Biochemist: The target is prefoldin subunit 4 from Tremellomycetes, part of a chaperone complex, and the binder is a nanobody.

Target sequence: MSLLPPEDEGDGVEVAWEDQQRINTFSKLNNRLTDIQDLLKQKNEEKEYYDDLSMELELADSDSEPILYKLGDSFFHLSLRDARKQLKSDLKRYESEIEGLESKKNDCESGMKDLKVQLYAKFGKQINLETGP

Starting nanobody: QVQLVESGGGLVQPGGSLRLSCAASRSVRSFNFVGWYRQAPGKERESVASHYAYFNPNYADSVKGRFTISRDNAKNTVYLQMNSLKPEDTAVYYCTTRLFDSPDNSWGQGTQVTVSS

This is the structural model for those sequences.
Amino acid sequence: MSLLPPEDEGDGVEVAWEDQQRINTFSKLNNRLTDIQDLLKQKNEEKEYYDDLSMELELADSDSEPILYKLGDSFFHLSLRDARKQLKSDLKRYESEIEGLESKKNDCESGMKDLKVQLYAKFGKQINLETGP
Amino acid sequence: QVQLVESGGGLVQPGGSLRLSCAASRSVRSFNFVGWYRQAPGKERESVASHYAYFNPNYADSVKGRFTISRDNAKNTVYLQMNSLKPEDTAVYYCTTRLFDSPDNSWGQGTQVTVSS
């Protein structure tokens, strides 16, 4: 079954139903990949604050002044002990979230790679699935 | 539902250029097909340029080398660049699209292009 409008039947490209479904799936995966990449950028930027603080707290001694710590959208003064405890928890959370997003990214890329093999095999130079900017 | 609004038509002298725009209510990355059609008075509507996602664009023989279809993701717009315009290019130009998950095309209202001395 062709998804071409009737007015365009003369272009010579015939796309079977199964191939149109593969193209649709490729498009969905590509859009999802873009969303994941944006989220990864955001999460890595947010994590940068906590990475920098981790380096600072490694140099602190037990008699250090209270630490200004970001909790949610607000900053609070925490003892060195409480700041280190909260930082360990927050870094673990960011690392887990980023790892999950990386896994989903890899799944999208793997699915797109498989679809590229199938579609290029059938359409050759008639199709271009290289979707970068 | 995809809403399409064409613009950029007008009166131009032979040899001139126009760029037609088709603003879409959905991301142009979600379009399986984008196309430009035209209809002159007393004639049937004809395809001018078509672009199925991931395939090469196609053009009517009468406009090859003079017209170029393109998409701008940042502006969510489809374009038809028309160069070296001739009186026979005079027509109402329509934009059409189809989503990857839809069997139906959406159409704009059309924009008039008149090529005259």

Where is the site?

Structural biologist: It spans the target's N-terminal loop, the helical stretch from W17 to S27, and the C-terminal segment from F123 to L129. Numbering is sequential along each chain, without an antibody scheme. Every structure and outcome here comes from prediction, and none from an assay.

Biochemist: What does F100M in the binder's CDR3 do?

Structural biologist: It is computed to be favorable and becomes the baseline. Like phenylalanine, M100 lies against target N24 and S27 and hydrogen-bonds to N24 through its backbone, but it also reaches K28, perhaps through its flexibility. Binder R29 gains hydrogen bonds to target N31, and binder Y54 to S27, while binder N32 loses its bond to Q20. The benefit may therefore be partly indirect.

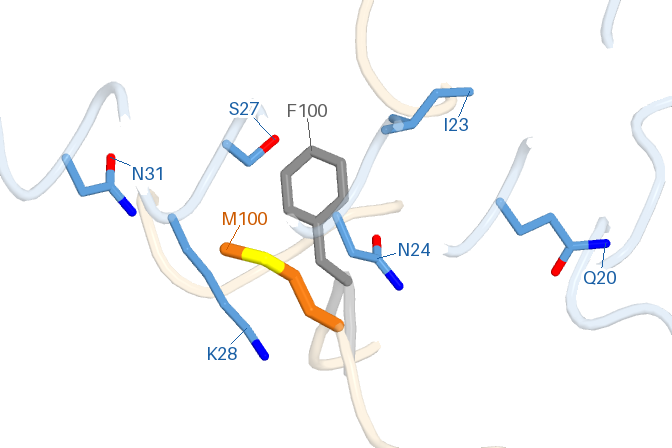
F100M beside target N24, S27 and K28, with the old side chain gray, the new one orange and target residues blue. Only one of the repeated predictions is pictured each time, with dashes for its possible hydrogen bonds; the text goes by what most predictions agree on, which may be fewer bonds.

Biochemist: And R29H+N58R+M100Q?

Structural biologist: The modelled interface deteriorates sharply, and the nanobody cannot be placed reliably. In the baseline, R29 in CDR1 bonds to target N31 and forms a salt bridge with D35, N58 in CDR2 only grazes the N-terminal loop, and M100 rests on the helix. Losing arginine's charge could matter, but the edits cannot be separated.

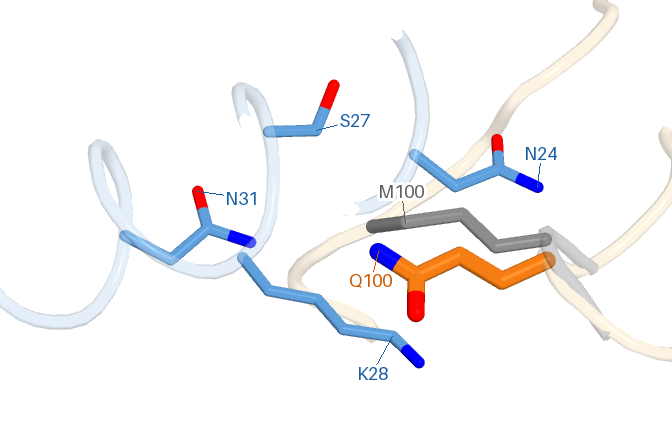
M100Q overlaid on the earlier pose, near target N24, S27 and K28.

Biochemist: How does N32V+Y52F+M100Y fare?

Structural biologist: The calculation favors it, so it is the new baseline. The nanobody repositions. In CDR1, V32 meets target Q20, where asparagine only skimmed N24. In CDR2, F52 leaves tyrosine's partner L4 for V15, Q20 and I23, a largely nonpolar patch that plausibly suits a ring without a hydroxyl. Y100 covers I23, N24 and S27, and its backbone bond moves from N24 to Q20.

The backbones of binder L99 and S102 also bond to Q20, and binder P103 settles against W17, although R29's hydrogen bonds to N31 disappear. No single edit can take the credit.

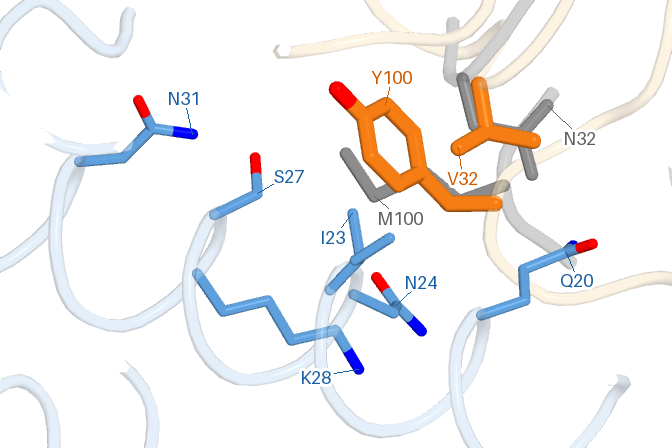
M100Y and N32V with target Q20, I23, N24 and S27.

Biochemist: What about N56L+Y100T+D101L?

Structural biologist: That design is strongly disfavored, with no dependable binding geometry. Binder N56 only brushes target Q126, and D101 sits at the fringe of W17, Q20 and N24. Y100 is more engaged, so shrinking its ring to threonine may uncover the helix, though either leucine could contribute.

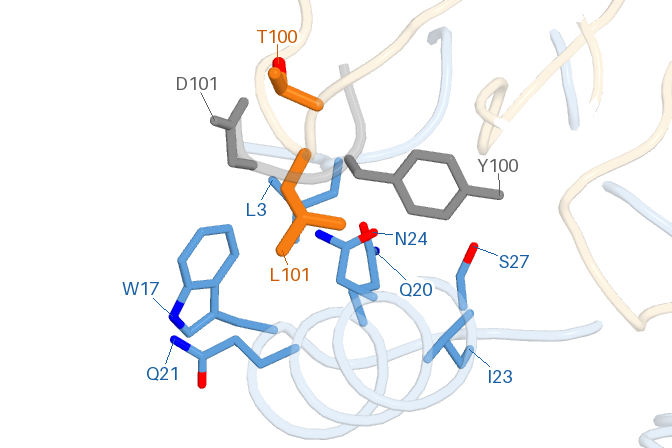
Y100T and D101L near target W17, Q20, I23 and N24.

Biochemist: What happens with F33L+F55T+Y100E?

Structural biologist: It is computed to be highly unfavorable, and the complex becomes uncertain. Each edit removes a contacting ring: F33 in CDR1 from target P5, F55 in CDR2 from V15, F123, Q126 and I127, and Y100 from the helix. Smaller or charged replacements probably cover these surfaces poorly.

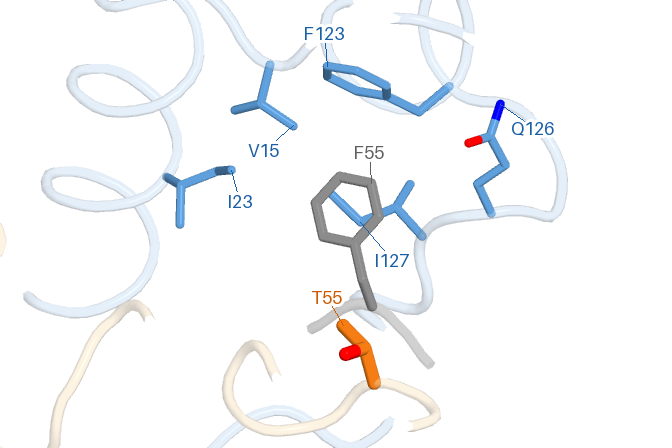
F55T overlaid on the earlier pose, among target V15, F123, Q126 and I127.

Biochemist: And F55K alone?

Structural biologist: The calculation heavily disfavors it and finds no convincing placement. Here one edit is responsible. Phenylalanine occupies a mostly hydrophobic patch formed by target V15, F123 and I127. Lysine would presumably lose the ring's packing and bring a charge that is costly to bury.

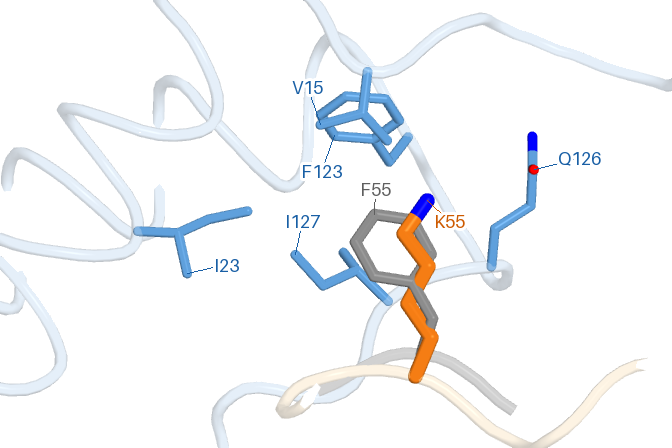
F55K overlaid on the earlier pose, beside target V15, F123 and I127.

Biochemist: What does Y54M do in CDR2?

Structural biologist: The modelled interface deteriorates, so tyrosine stays. Methionine touches the same target residues, I23, F26, S27, I127 and L129, and keeps the backbone-to-backbone hydrogen bond with N128. The contacts alone don't explain the loss. A broad, rigid ring may simply fill the space better than a flexible chain.

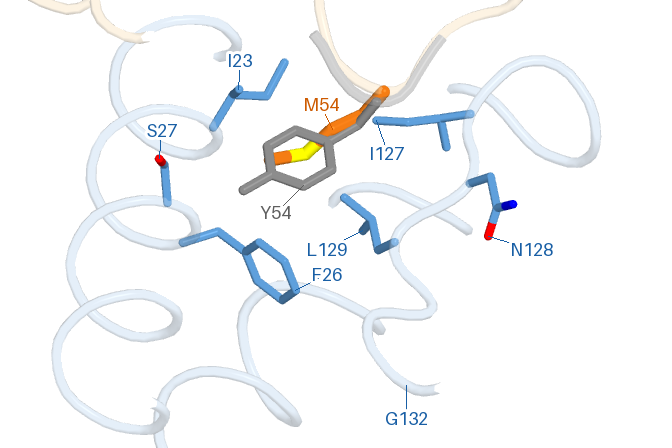
Y54M with target I23, F26, S27, I127, N128 and L129.

Biochemist: How about F33E+N58K+D104S?

Structural biologist: This is computed to be very unfavorable. E33 gives up phenylalanine's contact with target P5, K58 touches L4 where asparagine grazed D8, and CDR3 position 104 makes no lasting contact either way. The nanobody moves, gaining a bond from Y54 to target S27 but losing those CDR3 contacts that join S102 to Q20 and P103 to W17. Rings often stack well on proline, so F33E is a plausible but unproven cause.

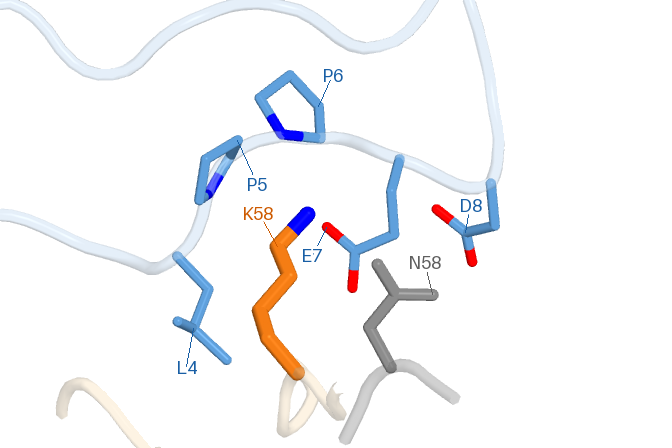
N58K beside the target loop from L4 to D8.

Biochemist: What comes of Y54H+F55L+Y100F?

Structural biologist: The interface deteriorates greatly in the model, leaving no trustworthy arrangement. Histidine is smaller and more polar than the tyrosine lying against target F26 and L129, leucine lacks the ring that meets F123, and position 100 loses its hydroxyl. The starting design has F100 and a defined interface, which casts more suspicion on the CDR2 edits.

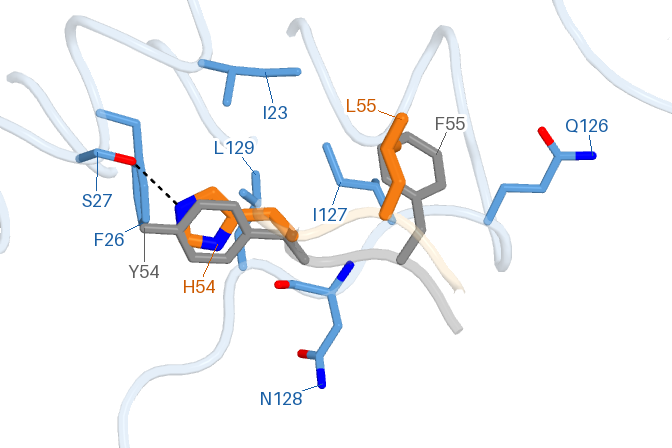
Y54H and F55L near target I23, F26, I127 and L129.

Biochemist: And Y100T+D101L+P103M, all in CDR3?

Structural biologist: These are strongly disfavored, and the docking is unresolved. The edits remove the ring over target I23, N24 and S27, the peripheral aspartate, and the proline against W17. Proline restricts the backbone, so replacing it might also loosen the loop that bonds to Q20.

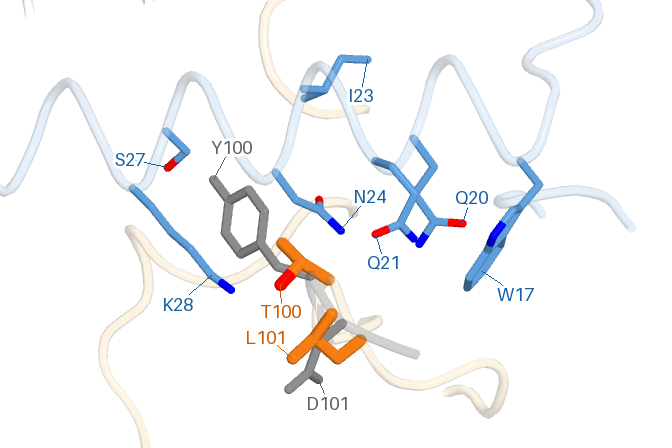
Y100T and D101L with target W17, Q20, N24 and S27.

Biochemist: What about Y54I+F55W+N56Y in CDR2?

Structural biologist: The computed effect is severely unfavorable, with no reliable complex. Isoleucine replaces the ring between target I23 and L129, tryptophan enlarges the one against V15 and F123, and tyrosine adds bulk where asparagine skims Q126. Crowding is possible, but this does not show that tryptophan alone is unsuitable.

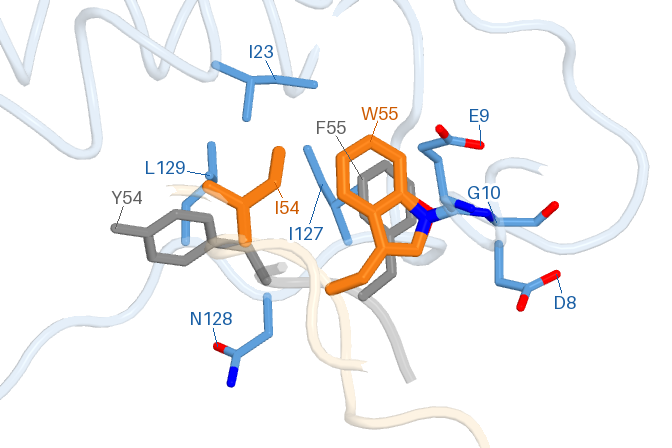
Y54I and F55W near target I23, I127, N128 and L129.

Biochemist: How does Y100T+D101Y+P103F turn out?

Structural biologist: It is disfavored by a wide margin, and the nanobody's position is uncertain. New rings at 101 and 103 apparently cannot make up for losing Y100 on the helix and P103 on target W17. Y100T recurs in these unfavorable CDR3 designs, but always with other edits, so its own cost is unknown.

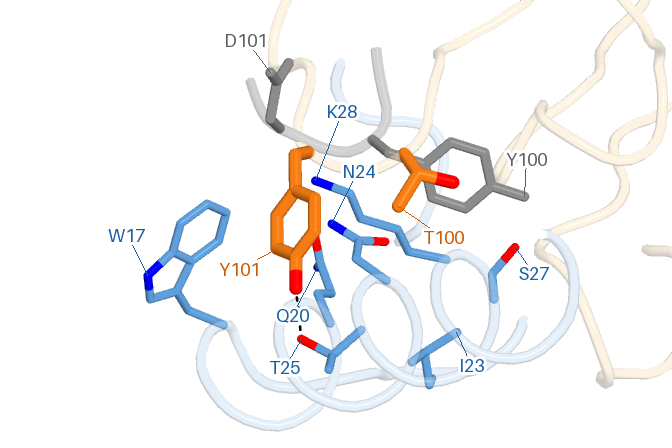
Y100T and D101Y beside target W17, Q20, I23 and N24.

Biochemist: And Y54I by itself?

Structural biologist: The modelled interface deteriorates drastically, with no credible placement. This edit could thus account for the earlier CDR2 combination's result on its own. Isoleucine is hydrophobic, but short and branched next to the backbone. It may fail to span target I23, F26 and L129 as tyrosine and methionine do.

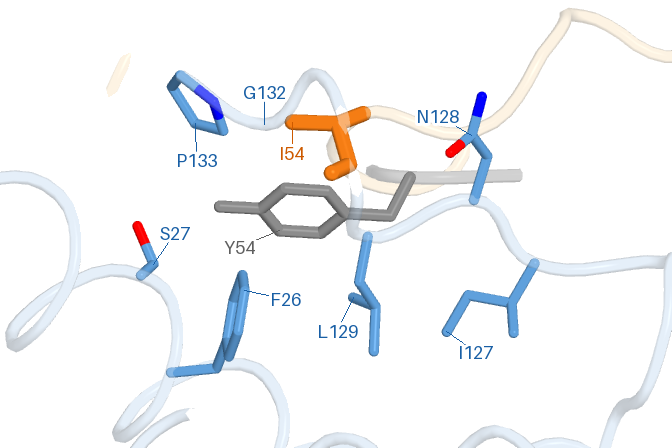
Y54I overlaid on the earlier pose, near target F26, I127, N128 and L129.

Biochemist: What does Y54T give?

Structural biologist: It too is computed to be highly unfavorable, without a well-defined complex. Threonine branches like isoleucine and is smaller and more polar. Its hydroxyl does not stand in for tyrosine, suggesting that the reach and shape of the side chain against target F26 and L129 are what count.

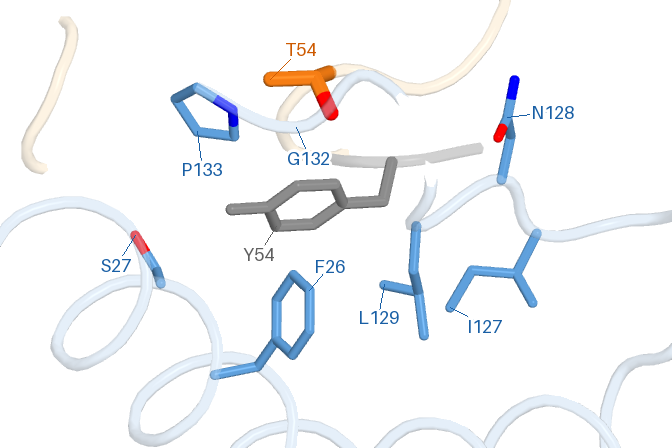
Y54T overlaid on the earlier pose, near target F26, S27, N128 and L129.

Biochemist: And V32L+Y54I+N58S?

Structural biologist: The calculation strongly disfavors them and cannot settle on a binding mode. Leucine enlarges the valine touching target Q20, and serine shortens the asparagine near D8. Since Y54I is so costly alone, we learn only that these edits do not rescue it.

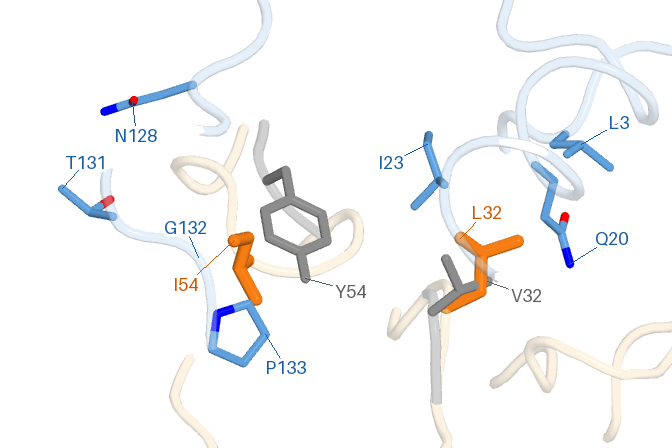
Y54I and V32L overlaid on the earlier pose, with target Q20, I23 and N128.

Biochemist: Which design is best overall?

Structural biologist: The one carrying N32V+Y52F+F100Y relative to the start. It is computed to be far more favorable than the starting nanobody, although its predicted interface is only moderately confident.

Final sequence: QVQLVESGGGLVQPGGSLRLSCAASRSVRSFVFVGWYRQAPGKERESVASHFAYFNPNYADSVKGRFTISRDNAKNTVYLQMNSLKPEDTAVYYCTTRLYDSPDNSWGQGTQVTVSS

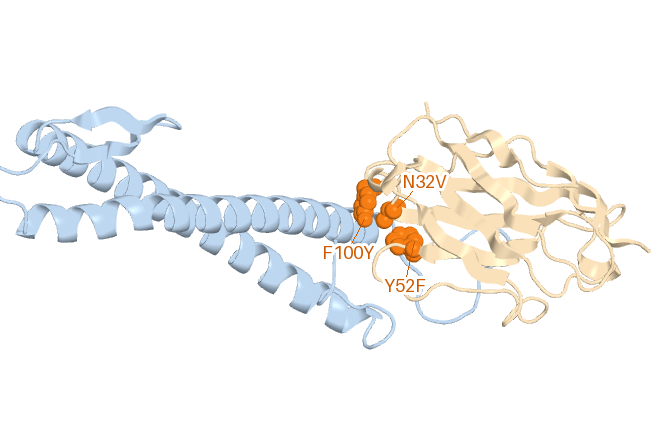
The final complex, with the target pale blue, the binder pale orange and side chains that differ from the start as orange spheres.

Biochemist: So what does this target want from a binder?

Structural biologist: The predictions favor aromatic CDR2 side chains where the target's two ends meet. The firmest evidence is for binder Y54, against I23, F26 and L129 with its backbone bonded to N128, and F55, against V15, F123 and I127. F52, V32 and Y100 are favored as a set, covering the helix around Q20 and I23, while the CDR3 backbone bonds to Q20 and P103 meets W17.

The target's N-terminal loop is held by binder F33 and Y37 at P5, R98 at L3, and a salt bridge from framework R45 to E7, though none of these is tested alone. The predictions argue against short, branched side chains at 54, and less strongly methionine, against lysine at 55, and against combinations that strip rings from 33, 55 or 100.